Shaping an antibody Fv against a MarR family regulator

How does an antibody grip a surface where long, charged side chains stand beside small nonpolar ones? The site on this target, a MarR family transcriptional regulator from Pseudomonadota, mixes arginines and acidic residues with alanines and exposed backbone across helices and loops. Each arginine poses a choice, because it can pair with an acid, donate hydrogen bonds to a neutral group or lie against a hydrophobic side chain.

Target sequence: MPDPKLSPYDYRTLAAFRFSLRGFLSFSEAAARAVGLTPRQHQALLGIKAASDGDTTSMSQLADFLILRHNSTVGLIDRLEAARLVARMPDPDDRRRVLVRLTAAGERCLADLSAVHFAELERIRSELQSLLDRMTPHG

Starting Fv: VH: EVQLVQSGAEVKKPGSSVKVSCKASGYTFTDYNTHWVRQAPGQGLEWIGYIDPDSGNTKYAQKFQGRVTLTSDKSTSTAYMELSSLRSEDTAVYYCARPRVGNLAMAVWGQGTTVTVSS VL: DIQMTQSPSSLSASVGDRVTITCRASEHIEEDLSWYQQKPGKVPKLLIYNAEQLKEGVPSRFSGSGSGTDFTLTISSLQPEDVATYYCQHTFEFPWTFGQGTRLEIK

Folding the sequences together gives this model.
Amino acid sequence: MPDPKLSPYDYRTLAAFRFSLRGFLSFSEAAARAVGLTPRQHQALLGIKAASDGDTTSMSQLADFLILRHNSTVGLIDRLEAARLVARMPDPDDRRRVLVRLTAAGERCLADLSAVHFAELERIRSELQSLLDRMTPHG
Amino acid sequence: EVQLVQSGAEVKKPGSSVKVSCKASGYTFTDYNTHWVRQAPGQGLEWIGYIDPDSGNTKYAQKFQGRVTLTSDKSTSTAYMELSSLRSEDTAVYYCARPRVGNLAMAVWGQGTTVTVSS
Amino acid sequence: DIQMTQSPSSLSASVGDRVTITCRASEHIEEDLSWYQQKPGKVPKLLIYNAEQLKEGVPSRFSGSGSGTDFTLTISSLQPEDVATYYCQHTFEFPWTFGQGTRLEIK
Repeated sequence: MPDPKLSPYDYRTLAAFRFSLRGFLSFSEAAARAVGLTPRQHQALLGIKAASDGDTTSMSQLADFLILRHNSTVGLIDRLEAARLVARMPDPDDRRRVLVRLTAAGERCLADLSAVHFAELERIRSELQSLLDRMTPHG
Repeated sequence: EVQLVQSGAEVKKPGSSVKVSCKASGYTFTDYNTHWVRQAPGQGLEWIGYIDPDSGNTKYAQKFQGRVTLTSDKSTSTAYMELSSLRSEDTAVYYCARPRVGNLAMAVWGQGTTVTVSS
Repeated sequence: DIQMTQSPSSLSASVGDRVTITCRASEHIEEDLSWYQQKPGKVPKLLIYNAEQLKEGVPSRFSGSGSGTDFTLTISSLQPEDVATYYCQHTFEFPWTFGQGTRLEIK
């Protein structure tokens, strides 16, 4: 295996990038908790919105997005439905399949959280861009 | 002010049914599920189920499935719990409760309704 | 069903003491745990939700910690008005069960 020549500068660049990512994820977890959600619940709302074709997504698409087993996804949707943030609906084309959508309250919660996340991304954008540029070979 | 006001105490015979009401005020009734929890004398709390008053959907603890019916009336902002085939062990204080916004923790509680089942 | 076991079942402590009550879930419940206070003859009152989040208006001497199966309610400096029974409850999967309660008294 070829031995890539990495400098102390390269290692510091990788460490700074990982620190920035951890900082953003820590911010994200705190933001979710500040509005009464767990980080997993926030990820589920985002996943439903992002994975939706139209207004809904399937349980299997959501499980794939969240990298969760099916049973864990069902339990999570149970909790979000009980919290009135999501709703289940039967698939009109396959009555054995269940679709999920955000409620109006879920949409508002996600919109508020997304706004603060984009503001944080904007705050750290130049630092992240600089770190990514430093990892690109001279060229 | 957010309030849940329940109907008065009931004394019932074994085998009969009881229906407890829970009138909500100070919030949009259809925006929150209404939960029911009971507490037998000298015992802890036991979750019974909830109703979504907008859709009518219900969820019951398996222990009560088949004996409990939760309903609501949007026009009066009132939730109801009916428990049938009463036994002496159903003697308890029955509470309705509402969760906090976007959460499952019970932030608002009714004053409780004592149901006594005796022969 | 997920069972919630509280320890101790009862305790007595002096005003000013640090009090710790624990709650153990029989299965992993992430952070879907709430703490309630019930004074004699009164309805339950929410203290903590999502394991560590203090409900608005609850005194800052109350705190919660834990994730997974082991959870703790702490009163940093016990006050006379804290005499009550304390319950944990999970909301991870149906049915949502409560712990059996911890009765707290002043010496």

All structures here are computed, and every effect on binding is estimated from those models, not measured. Residues are numbered sequentially along each chain, not by an antibody scheme, and the binder's are marked VH or VL.

In the starting model, VH N33, VH D52 and the backbone of VH T30 gather around target R84. VH Y50, VH L104 and VL W96 cover target A82, while VL E30, VL E31 and VL D32 form salt bridges with target R40, R33 and R79, respectively. This design is the first running best, and each mutant is made from the running best and compared with it.

1. What happens when VH N33D and VH D54E are made together? Prediction: The mutant is strongly disfavored by the calculation. In the running best, VH N33 lies against target R84 and hydrogen bonds to it and to the backbone of target A82, while VH D54 only grazes R84. The mutant cannot be placed reliably, so its contacts are unknown. Aspartate lacks the amide that can donate to a backbone carbonyl, which may explain the loss, but the two changes are not separated. Neither is kept.

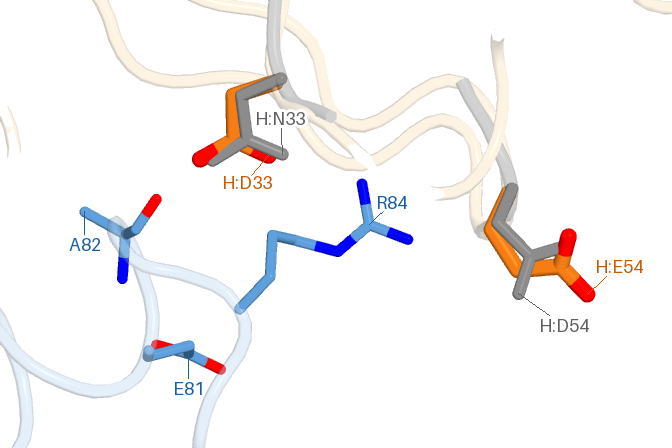
VH N33D and VH D54E laid onto the earlier design's pose, with old side chains in gray, new ones in orange and target E81, A82 and R84 in blue. Dashes in these pictures mark polar contacts in a single prediction; some don't hold up in repeat predictions, and the text doesn't count them.

2. How does the Fv respond to two glutamines, VH D31Q and VH P53Q? Prediction: It is expected to lose affinity, and the starting design stays. Both positions lie at the fringe of target R84 before and after, so the contacts do not explain the result. Losing a negative charge near an arginine, or proline's restraint on the loop, could contribute.

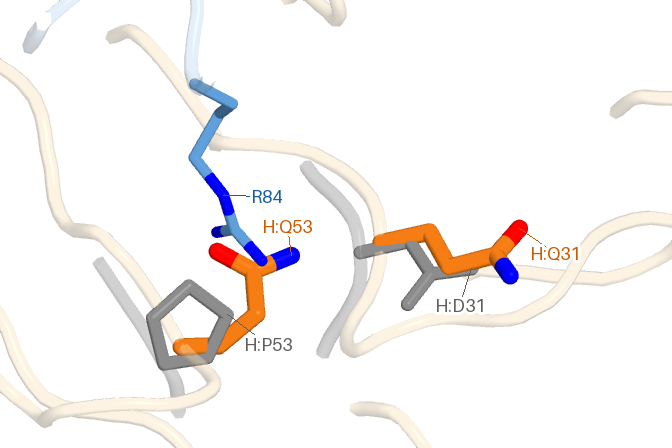
VH D31Q and VH P53Q with target R84.

3. What does VL D32Y do, putting an aromatic ring in place of an acid? Prediction: This mutant is predicted to bind more tightly and becomes the running best. The aspartate's salt bridge with target R79 gives way to a tyrosine that rests against target R79 and T38 and hydrogen bonds to the threonine. Elsewhere, VL Q53 loses its hydrogen bond to the backbone of target R33. Covering this part of the surface appears to be worth more than pairing its charge, perhaps because an exposed salt bridge competes with water.

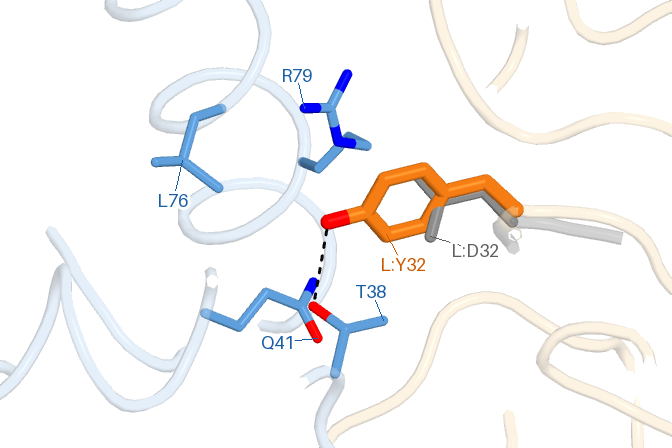
VL D32Y with target T38, Q41, L76 and R79.

4. What follows from combining VH L104A with VL F92I? Prediction: A large drop in affinity is expected, and both changes are discarded. VH L104, in CDR-H3, sits against target R79, A82 and A83, and VL F92 leans on target R79 while its backbone hydrogen bonds to that residue. No dependable binding arrangement emerges for the mutant. Cutting leucine back to alanine plausibly leaves a gap over the target's small side chains, though the branched isoleucine may share the blame.

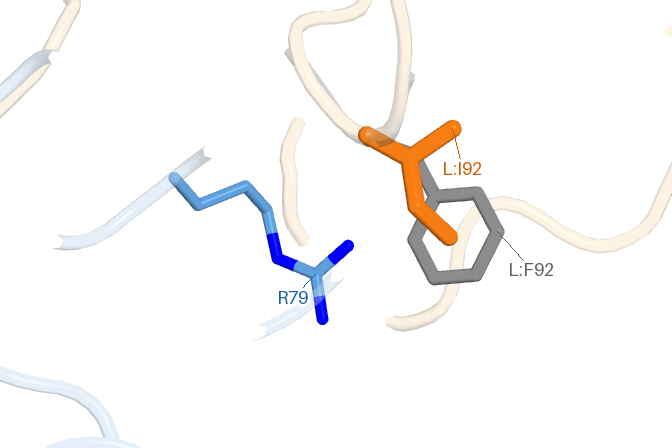
VL F92I with target R79.

5. Where do VH D52N and VL Y32L take the design? Prediction: The calculation favors the pair, and both are carried into the new running best. VH N52 stays against target R84, with a hydrogen bond replacing the salt bridge. VL L32 still lies on target R79 but gives up the tyrosine's contacts with target T38, and VL Q53 no longer rests on target R33. The contacts alone do not account for the gain, and neither change can be credited separately. They do suggest that neutral partners can serve both R79 and R84 on the target.

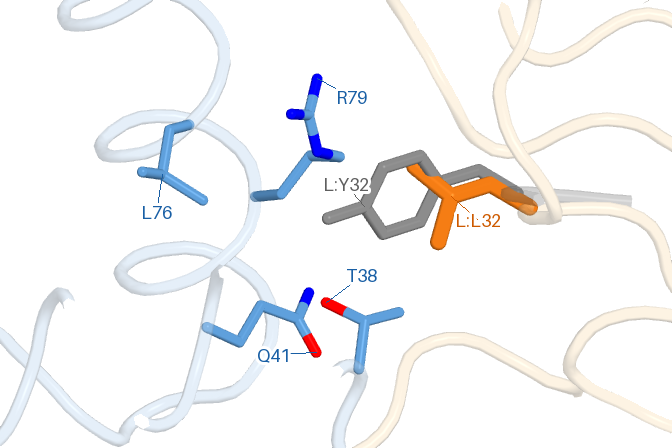
VL Y32L with target T38, Q41, L76 and R79.

6. What is the effect of lengthening an acid with VH D31E? Prediction: Computed binding is essentially unchanged, and the change is not adopted. Glutamate, like aspartate, only brushes target R84, so the extra reach adds no firm interaction.

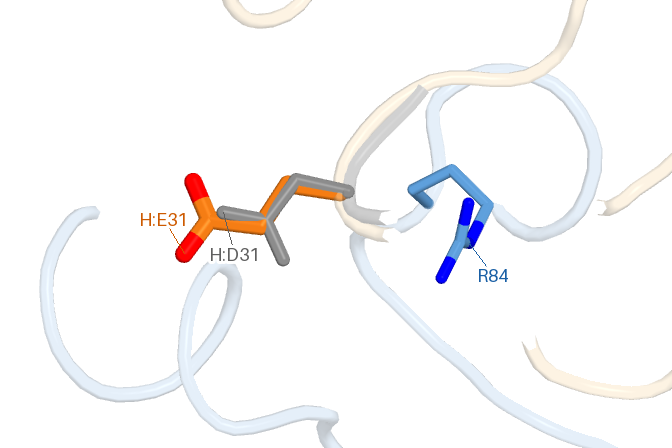
VH D31E with target R84.

7. How does VL W96L, a smaller hydrophobic residue in CDR-L3, fare? Prediction: It is neither favored nor disfavored by the calculation. Tryptophan touches target A82, whereas leucine has no lasting contact with the target. VL F94 now meets that alanine and may compensate. The running best keeps its tryptophan.

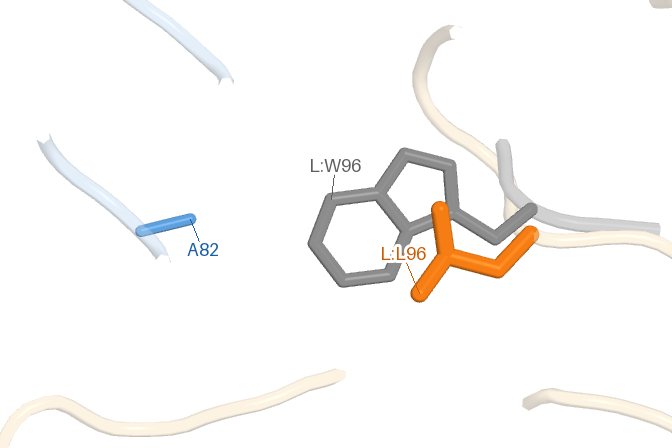
VL W96L with target A82.

8. What if VH D31E is joined by VH Y32F? Prediction: Affinity is expected to stay about level, so the running best stands. VH E31 skims target R108 as well as R84, and the ring at VH position 32 remains marginal to target R84 with or without its hydroxyl. Such glancing contacts seem to count for little.

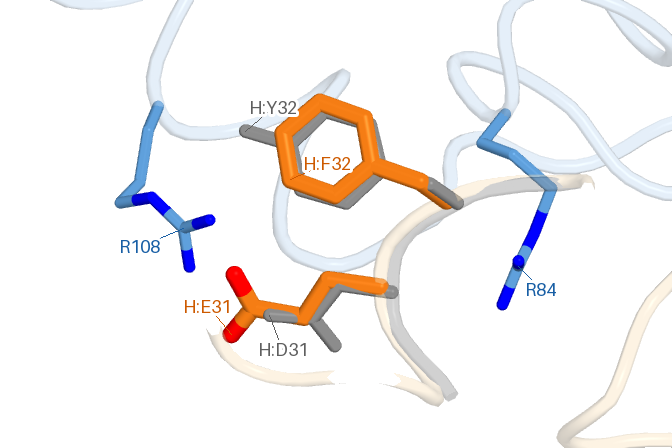
VH D31E and VH Y32F with target R84 and R108.

9. What comes of placing an acid beside target R84 with VH N52E? Prediction: The mutant is predicted to bind more weakly and is set aside. Asparagine's hydrogen bond and close fit with target R84 disappear, and the glutamate ends up near the like charge of target E81. VH D54 gains a salt bridge with target R84 and VL Q53 returns to target R33, but these do not rescue it. Since the shorter aspartate paired with R84 in the starting design, the likely trouble is charge combined with extra length.

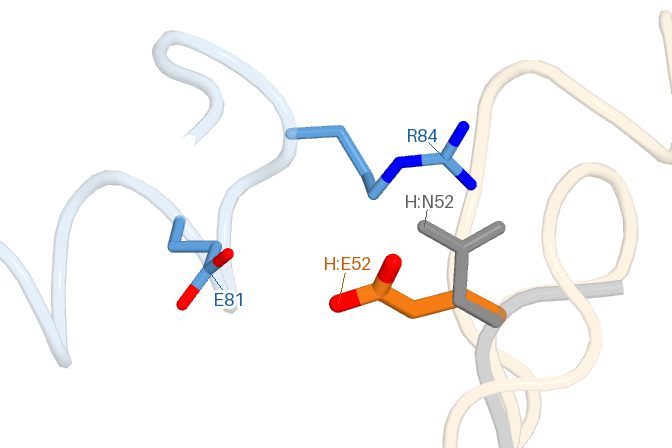
VH N52E with target E81 and R84.

10. How do VH N33I and VL F92E behave together? Prediction: They are expected to reduce affinity sharply, and neither is retained. The modelling finds no trustworthy placement from which to read new contacts. Isoleucine cannot supply the side-chain hydrogen bonds of VH N33 to target A82 and R84, and glutamate removes the VL F92 ring from target R79. Together with mutant 1, this points to VH N33 as important, although a second change clouds each case.

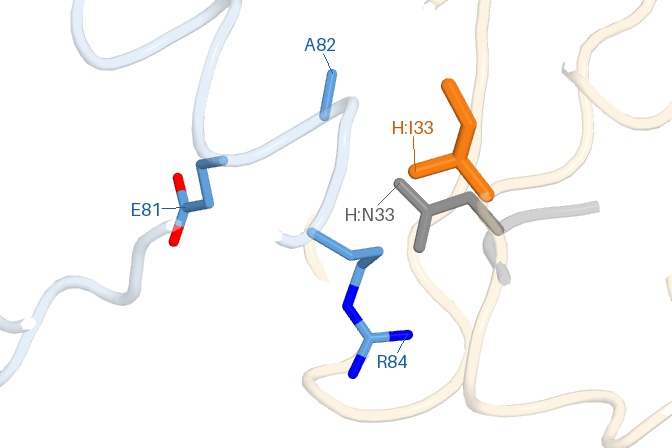
VH N33I with target E81, A82 and R84.

11. What does trimming CDR-L1 with VL I29V bring? Prediction: The calculation shows no clear preference, and isoleucine stays. Neither side chain engages the target consistently. VL Q53 regains contact with target R33, without evident benefit.

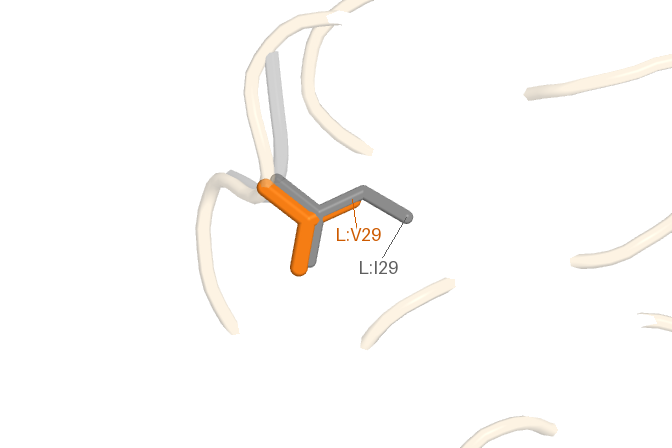
VL I29V, with no target residue near enough to be drawn.

12. How does the site take a tyrosine introduced by VH N52Y? Prediction: Much weaker binding is predicted, so asparagine remains. Like asparagine, the tyrosine lies against target R84 and hydrogen bonds to it, but VH N33 loses its own hydrogen bond to that arginine. The bulky ring probably disturbs the arrangement these residues share. A change can preserve its own contacts while costing another residue one.

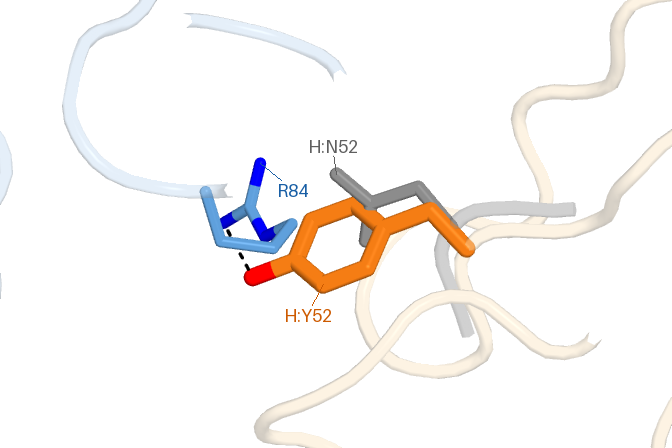
VH N52Y with target R84.

13. What happens when VL E93S removes a charge from CDR-L3? Prediction: The mutant is expected to bind about as well as the running best, which is retained. Neither glutamate nor serine holds a stable contact with the target, so this charge seems dispensable despite the site's arginines.

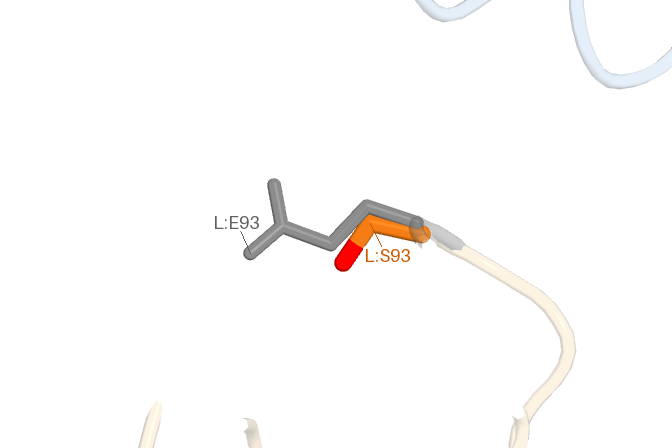
VL E93S, with no target residue within drawing range.

14. What do VH D31E and VL W96L give in combination? Prediction: Together, as separately, they leave predicted affinity about the same and are not taken forward. VH E31 lightly touches target R84 and R108, and VL F94 again meets target A82 as VL position 96 lets go. VL E30 gains a salt bridge with target R79 while VL E31 loses its own with target R33, shifts that may offset each other.

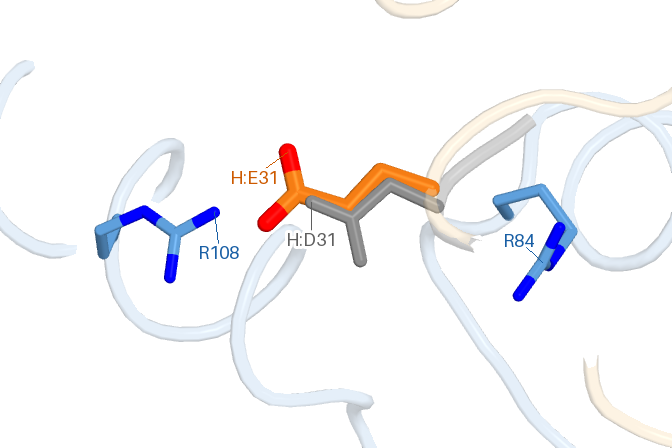
VH D31E with target R84 and R108.

15. How does CDR-H3 take a proline, VH V101P? Prediction: No appreciable change in binding is computed, and valine is kept. Neither residue makes a persistent target contact, and the loop appears to accommodate proline's restricted backbone.

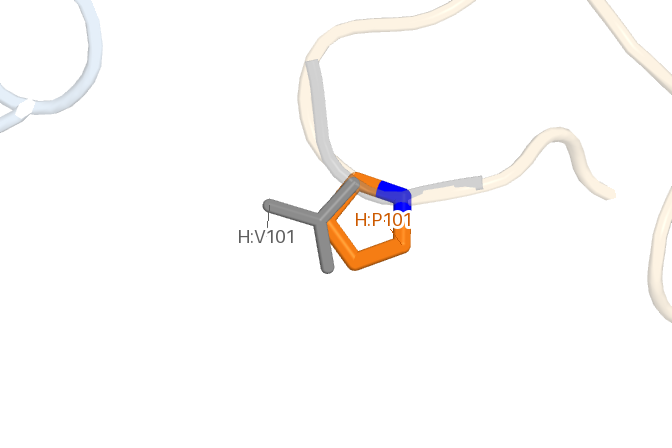
VH V101P, with no target residue close enough to show.

16. What results from VH Y32F together with VH R100L? Prediction: Modelled binding is much as before, leaving the running best in place. VH position 32 stays at the edge of target R84. VH R100 only grazes target V35 and G36, and leucine loses even that, while VL Q53 again meets target R33. Removing a positive charge might seem helpful near target arginines, but this one is probably too peripheral to matter.

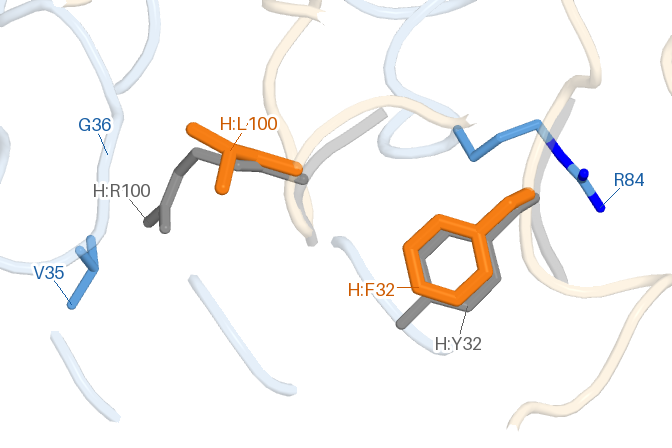
VH Y32F and VH R100L with target V35, G36 and R84.

17. What does VL F92M do, exchanging a ring for a flexible chain? Prediction: It is expected neither to enhance nor to reduce affinity, and phenylalanine stays. The side-chain packing against target R79 is lost, but the backbone hydrogen bond to it survives, and VL Q53 picks up target R33. The ring therefore seems optional. This casts more suspicion on the VH changes in mutants 4 and 10, though tolerance of methionine need not extend to isoleucine or glutamate.

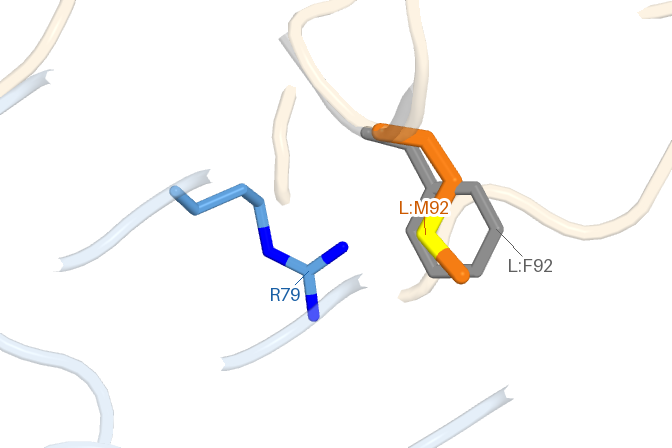
VL F92M with target R79.

The best design overall is mutant 5, which differs from the start by VH D52N and VL D32L, the latter reached by way of tyrosine. It is predicted to bind more tightly than the starting Fv, and its interface is modelled with moderate confidence.

Final Fv: VH: EVQLVQSGAEVKKPGSSVKVSCKASGYTFTDYNTHWVRQAPGQGLEWIGYINPDSGNTKYAQKFQGRVTLTSDKSTSTAYMELSSLRSEDTAVYYCARPRVGNLAMAVWGQGTTVTVSS VL: DIQMTQSPSSLSASVGDRVTITCRASEHIEELLSWYQQKPGKVPKLLIYNAEQLKEGVPSRFSGSGSGTDFTLTISSLQPEDVATYYCQHTFEFPWTFGQGTRLEIK

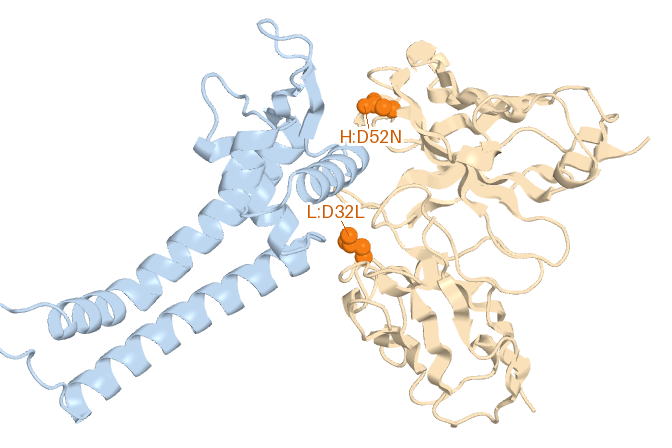
The whole final complex, with the target in pale blue, the binder in pale orange and the side chains changed by VH D52N and VL D32L as orange spheres.

What does this target want from a binder? Around target R84, the predictions favor compact hydrogen-bonding groups: the amides of VH N33 and VH N52, supported by the backbone of VH T30. Over target R79, A82 and A83 they favor hydrophobic cover, supplied by VH L104, VH Y50 and a leucine or tyrosine at VL position 32. The best model also retains hydrogen bonds from VH N103 and VL N50 to the backbone of target G36, and salt bridges from VL E30 and VL E31 to target R40 and R33, although no mutant changes those binder residues.

The calculations tolerate methionine at VL position 92 and leucine at VL position 96, and find nothing to gain from the peripheral changes tried. They disfavor a long acid or a bulky ring at VH position 52, the paired glutamines at VH positions 31 and 53, and every tested pair that replaces VH N33 or shrinks VH L104. At the center of this arginine-rich site, they favor well-fitting neutral side chains over an acid for every positive charge.